Engineer: A lone arginine sits among the aspartates and glutamates of this helical site on neutrophil-activating protein A, a four-helix bundle. The binder is a nanobody, and both chains are numbered sequentially, without an antibody scheme.

Target: MKEIKLLMEHIEDELEDAHTYAELAVEYKHDDPELADLFYRLSGEEMNHMNALHKAVVSHIEEYRKQKGEPPAAMMAVYEYLHKRDIERAENVGVVQGMYKR

Starting nanobody: QVQLQESGGGLVQAGGSLRLSCAKSGRPSGSFNTGWFRQAPGKEREFVAAITNRRVRTNYADSVKGRFTILRDKGMNTAYLQMNSLEPEDTAVYYCAASASIRIRESNVLFWGQGTQVTVSS

This is the structural model for those sequences.
């Protein structure tokens, strides 16, 4: 389960970077449109990295279930809490990305 | 365009302290994470410390942990590097850096300052 903790930490870092890039895209939109577009695209790439890491987390949990049964309830509760929080953070990135596109 | 200006460098005796400042100016000011790098003569530039804009997280190179503290003011216009217990090996040009990444590396720095010299005498 050490691998799941590492993957979740990286998911959260990717979400933070995606948010920062999205904010920079909005901030630079009129002053430097080419740089703003790059920031917008980089925001999307960080979200893709986050999605790939999430798939790895799901795969690790599924493999555990196949070999050892249901993971400890405390671990699953922490995972579910963090995952819900990460969904909300991802939605917030999307809101900022949408401000850029308007 | 964002400009970064370092100040606070100088000559100090071993065991002493210095505080470096990095002032951010220009349009737009940007929502960047801020870091410090240093380059000693004949060495590659190396990471020292970073502080994030949004969630106020800090990160330090192992060589400075417990001795250096990175701080920022409200609005991220100025970042500081408090350097305590200075050693001759800390002698270097110190550079302020701005990056979008929470994990600042030289390869993802978007803007560099001009550098400020820190010299630690024995």

How do they meet?

Analyst: The nanobody's three CDR loops lie against the helices. Every structure and binding effect here comes from computation, and none from measurement.

Engineer: Taking the starting nanobody as the baseline, what does Ile102Ser+Leu110Glu do?

Analyst: In CDR3, Ile102 rests against target Asp13 and hydrogen-bonds through its backbone to Asp17, while Leu110 lies on target Phe39. Predicted binding is far weaker, with no reliable docking arrangement. Losing hydrophobic contact and bringing a carboxylate to an acidic surface could each be responsible.

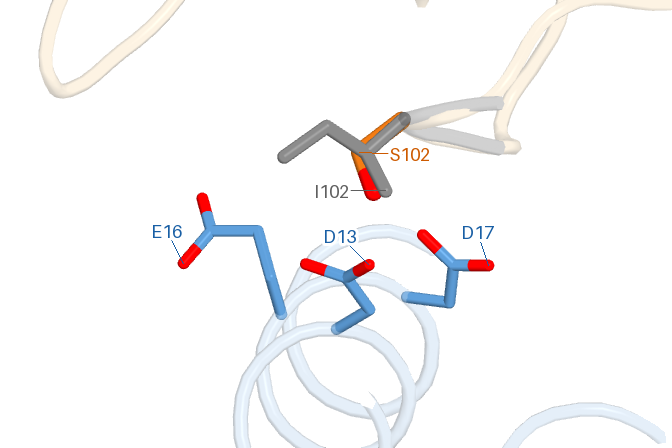
Ile102Ser, overlaid on the earlier pose, near target Asp13, Glu16 and Asp17, with the old side chain gray, the new one orange and target residues blue. In every panel, a dashed line is a polar contact in that particular model; the text goes by what most predictions agree on, which may be fewer bonds.

Engineer: What about Phe32Tyr?

Analyst: Phe32, in CDR1, nestles against target Leu24 and Tyr28. Computed binding goes down sharply, and the variant's placement is uncertain. The added hydroxyl may be hard to accommodate in this largely nonpolar contact.

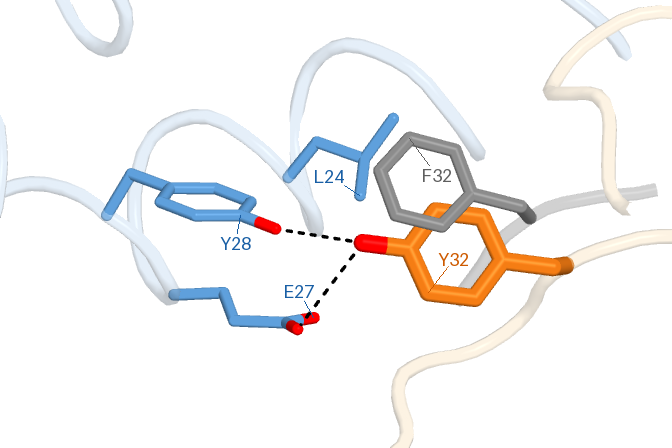
Phe32Tyr with target Leu24, Glu27 and Tyr28.

Engineer: And Phe32Tyr+Arg103Lys?

Analyst: This also replaces CDR3's Arg103, which forms a salt bridge with target Asp13. The variant is a much poorer predicted binder than the baseline, again without a dependable pose. Tyr32 alone has that effect, so we learn little about the lysine.

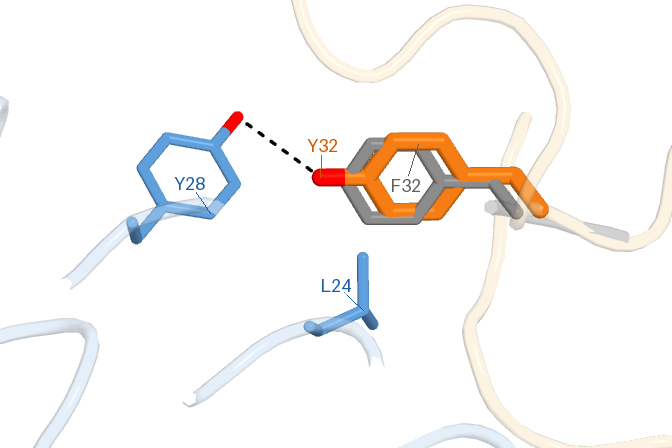
Phe32Tyr in the double variant, with target Leu24 and Tyr28.

Engineer: How does Phe32Arg fare?

Analyst: It removes the ring lying against target Leu24 and Tyr28, and is expected to hurt badly. No trustworthy complex emerges. As with tyrosine, I infer that this spot prefers a nonpolar side chain, despite the acids nearby.

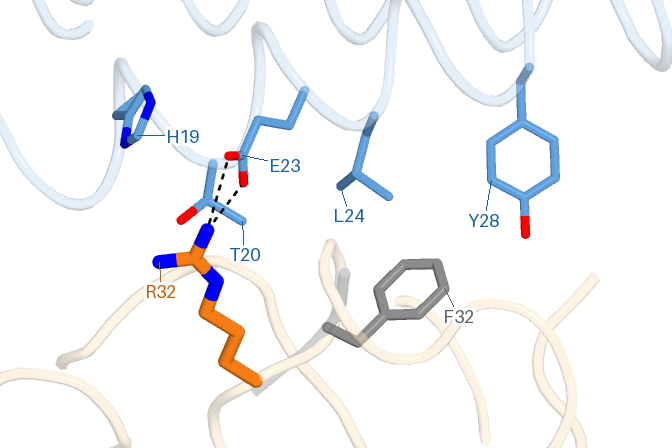
Phe32Arg with target His19, Thr20, Glu23, Leu24 and Tyr28.

Engineer: What happens next door, with Ser31Arg?

Analyst: Ser31 hydrogen-bonds to target Glu27 through its side chain and backbone. Predicted binding is stronger, and this becomes the baseline. Arg31 lies along target Glu23 and Leu24 and forms salt bridges with Glu23 and Glu27, so its length and charge both seem useful. The loop also adjusts: binder Ser29 now meets target Glu27 and Tyr28, while binder Pro28 leaves Tyr28.

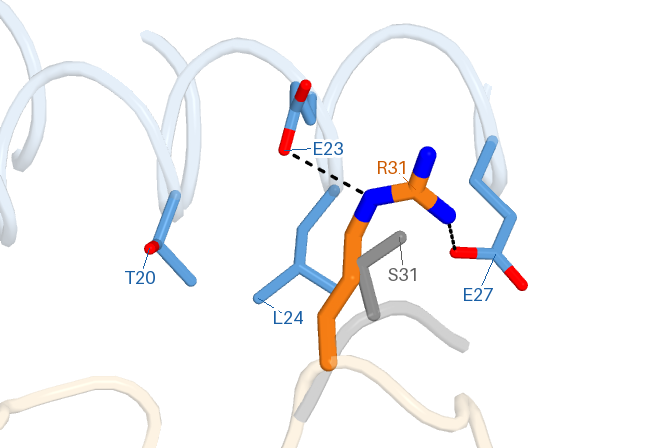
Ser31Arg with target Thr20, Glu23, Leu24 and Glu27.

Engineer: From there, what does Ser29Ala+Arg31Ser give?

Analyst: It replaces Ser29, which hydrogen-bonds to target Glu27 and touches Tyr28, along with the arginine bridging Glu23 and Glu27. Computed binding drops a long way. Ala29 makes no lasting contact, Ser31 only grazes target Thr20 and Leu24, and binder Phe32 loses contact with target Tyr28 and Phe39. The lost salt bridges probably matter, though Ala29 may contribute.

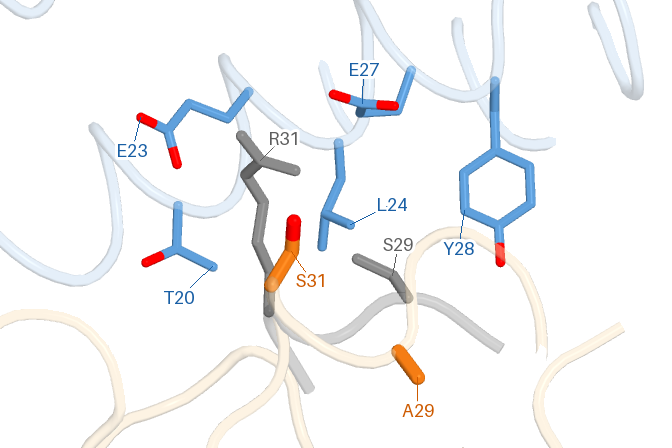
Ser29Ala+Arg31Ser with target Thr20, Glu23, Leu24, Glu27 and Tyr28.

Engineer: In CDR3, what about Ser101Ile+Arg103Tyr?

Analyst: Ser101 hydrogen-bonds to target Asp17, and Arg103 pairs with target Asp13. Together the swaps are expected to hurt greatly, and the model finds no convincing pose. Isoleucine offers an aspartate no side-chain hydrogen bond and tyrosine offers no charge, but I cannot separate their effects.

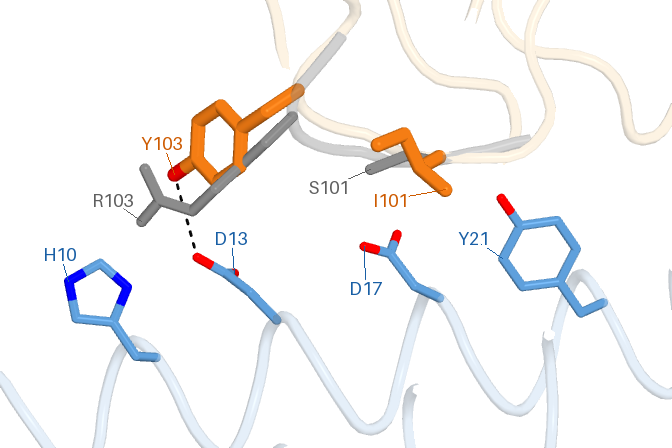
Ser101Ile+Arg103Tyr with target His10, Asp13, Asp17 and Tyr21.

Engineer: And Ser29Ile+Arg31Asn?

Analyst: These remove Ser29's hold on target Glu27 and Tyr28, and Arg31's salt bridges to Glu23 and Glu27. The result is a far poorer predicted binder. Ile29 finds no steady partner, and Asn31 merely rests on target Leu24. A short, neutral amide probably cannot replace arginine here, although position 29 again complicates the comparison.

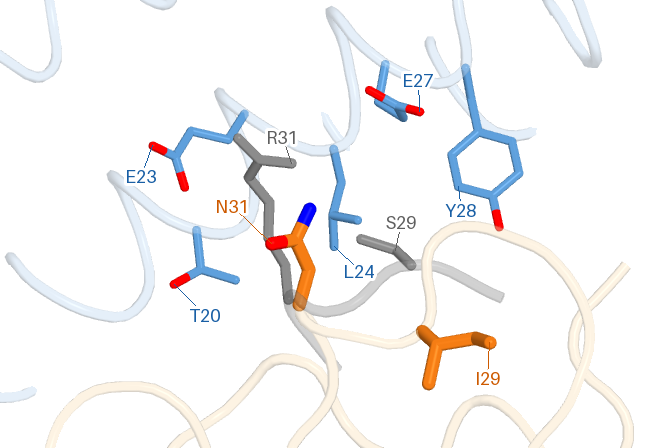
Ser29Ile+Arg31Asn with target Thr20, Glu23, Leu24, Glu27 and Tyr28.

Engineer: What comes of Arg27Asn+Ser101Lys?

Analyst: In CDR1, Arg27 has a salt bridge to target Asp31 and a backbone hydrogen bond to target Tyr28. Ser101 has its hydrogen bond to Asp17. Computed binding goes up, and both swaps enter the baseline. Lys101 stretches along target Asp17 and Tyr21 and forms salt bridges with Asp17 and Glu46, whereas Asn27 only brushes target Glu27 and Asp31. Binder Ser29 lets go of the target, and Pro28 settles on Glu27 and Tyr28. Lysine's reach looks useful, but this pair alone cannot assign credit.

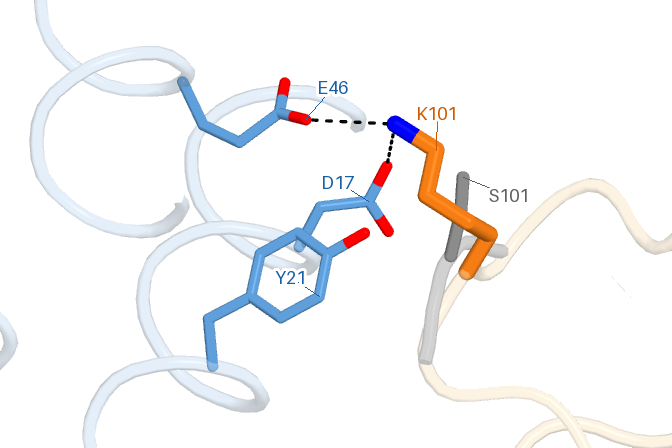
Ser101Lys with target Asp17, Tyr21 and Glu46.

Engineer: What does Arg54His do in CDR2?

Analyst: Arg54 lies against target Glu16 and His19, with a salt bridge to Glu16. Predicted binding is weaker. His54 still touches both residues, but has a hydrogen bond in place of the salt bridge. Histidine is mostly uncharged at neutral pH, which likely explains the loss.

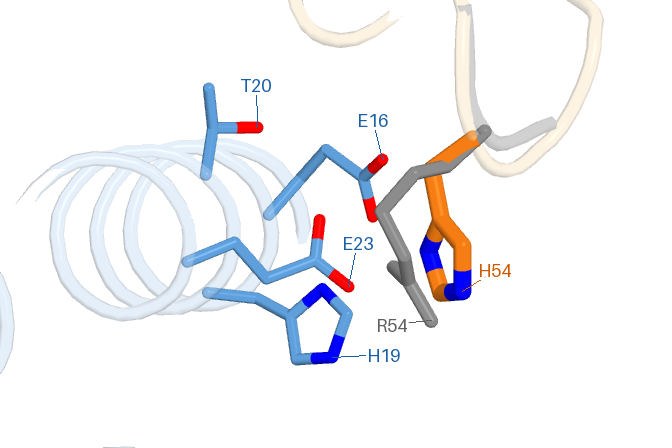
Arg54His with target Glu16, His19, Thr20 and Glu23.

Engineer: And Arg103Tyr by itself?

Analyst: That replaces a salt-bridge partner of target Asp13, and the variant is a poorer predicted binder. Tyr103 leans on Asp13 and hydrogen-bonds to it, but a neutral donor seems an incomplete substitute for a positive charge.

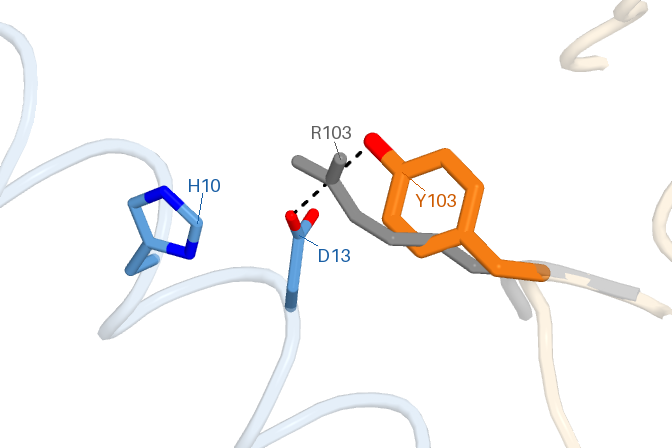
Arg103Tyr with target His10 and Asp13.

Engineer: How about Arg31His+Ala100Ser?

Analyst: Arg31 lies across target Glu23, Leu24 and Glu27, bridging the glutamates, and CDR3's Ala100 touches target Tyr21. Computed binding goes down steeply. Both new residues keep the packing, but His31 forms no salt bridges. That fits a need for charge at 31, although a more polar residue beside Tyr21 could also cost something.

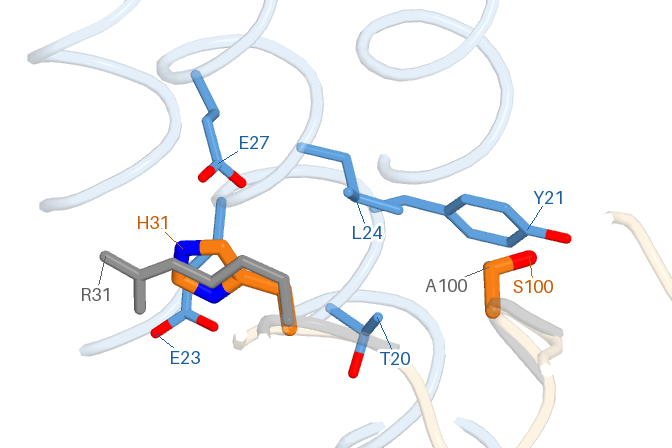
Arg31His+Ala100Ser with target Thr20, Tyr21, Glu23, Leu24 and Glu27.

Engineer: What is the prediction for Lys101Tyr?

Analyst: Lys101 runs past target Tyr21 and pairs with Asp17 and Glu46. The swap is expected to hurt severely, leaving no credible pose. A rigid, neutral ring probably suits these carboxylates much less than a flexible chain with a charged tip.

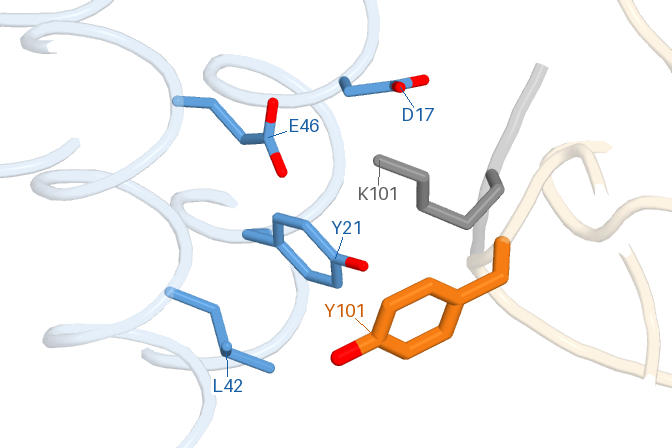
Lys101Tyr with target Asp17, Tyr21, Leu42 and Glu46.

Engineer: And Pro28Arg+Arg103Lys?

Analyst: Binder Pro28 sits on target Glu27 and Tyr28, while Arg103 pairs with Asp13. Predicted binding is much weaker. Yet Arg28 keeps the packing and adds salt bridges to target Glu27 and Asp31, and Lys103 still pairs with Asp13. The contacts don't explain the drop. Proline may help shape CDR1, or lysine may be a poor stand-in at 103.

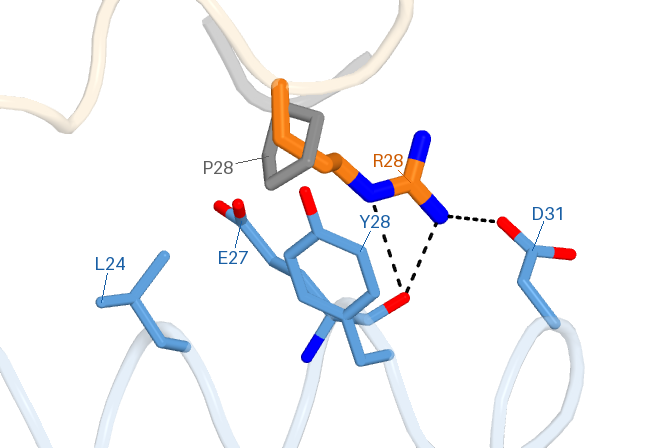
Pro28Arg with target Leu24, Glu27, Tyr28 and Asp31.

Engineer: What does Asn27Arg do?

Analyst: Asn27 only skims target Glu27 and Asp31. With arginine restored, computed binding is essentially unchanged, so the baseline keeps asparagine. Arg27 forms salt bridges with both acids, but these may be too exposed to water to add much. Since undoing Arg27Asn makes so little difference, the earlier predicted gain points to Ser101Lys.

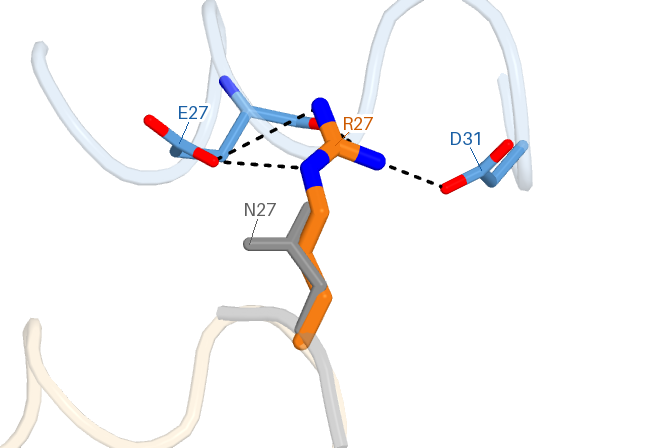
Asn27Arg with target Glu27 and Asp31.

Engineer: And Lys101Leu+Leu110Asn?

Analyst: These replace the lysine bridging target Asp17 and Glu46 and the leucine on target Phe39. This is a far poorer predicted binder, with no well-defined pose. Putting a nonpolar group by the acids and a polar one by the aromatic ring plausibly mismatches both spots, though either could dominate.

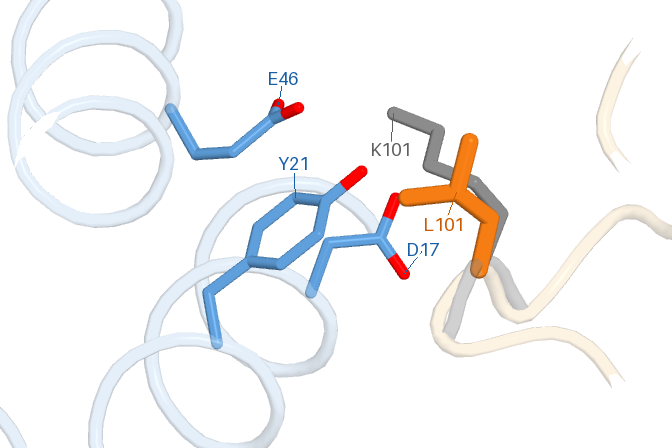
Lys101Leu, overlaid on the earlier pose, with target Asp17, Tyr21 and Glu46.

Engineer: Which design comes out best overall?

Analyst: The one carrying Arg27Asn+Ser31Arg+Ser101Lys. Its predicted binding is far stronger than the starting nanobody's, and its interface is modelled with confidence.

Final nanobody: QVQLQESGGGLVQAGGSLRLSCAKSGNPSGRFNTGWFRQAPGKEREFVAAITNRRVRTNYADSVKGRFTILRDKGMNTAYLQMNSLEPEDTAVYYCAASAKIRIRESNVLFWGQGTQVTVSS

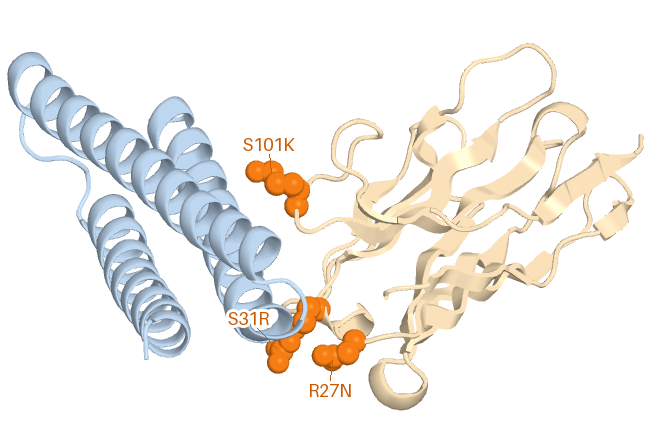
The whole final complex, with the target pale blue, the binder pale orange and side chains that differ from the start as orange spheres.

Engineer: So what does this target want from a binder?

Analyst: The predictions favor long, positive side chains that reach its acids: Arg31 for target Glu23 and Glu27, Lys101 for Asp17 and Glu46, Arg54 for Glu16, and Arg103 for Asp13. Binder Arg55 and Arg57 also pair with Glu16 and Asp13, though neither is varied, and Arg55 lies close to a like charge, the site's lone Arg89.

They also favor keeping the nonpolar contacts, most clearly Phe32 on target Leu24. Binder Pro28 on Tyr28, Ala100 on Tyr21, Ile102 along Asp13, Glu16 and Asp17, and Leu110 on Phe39 look worth keeping too, though they change only in paired swaps.

They argue against tyrosine or arginine at 32 and against neutral replacements for the arginines and lysine at 31, 54, 101 and 103. Extra salt bridges do not always pay: at binder position 27, arginine and asparagine give about the same predicted binding.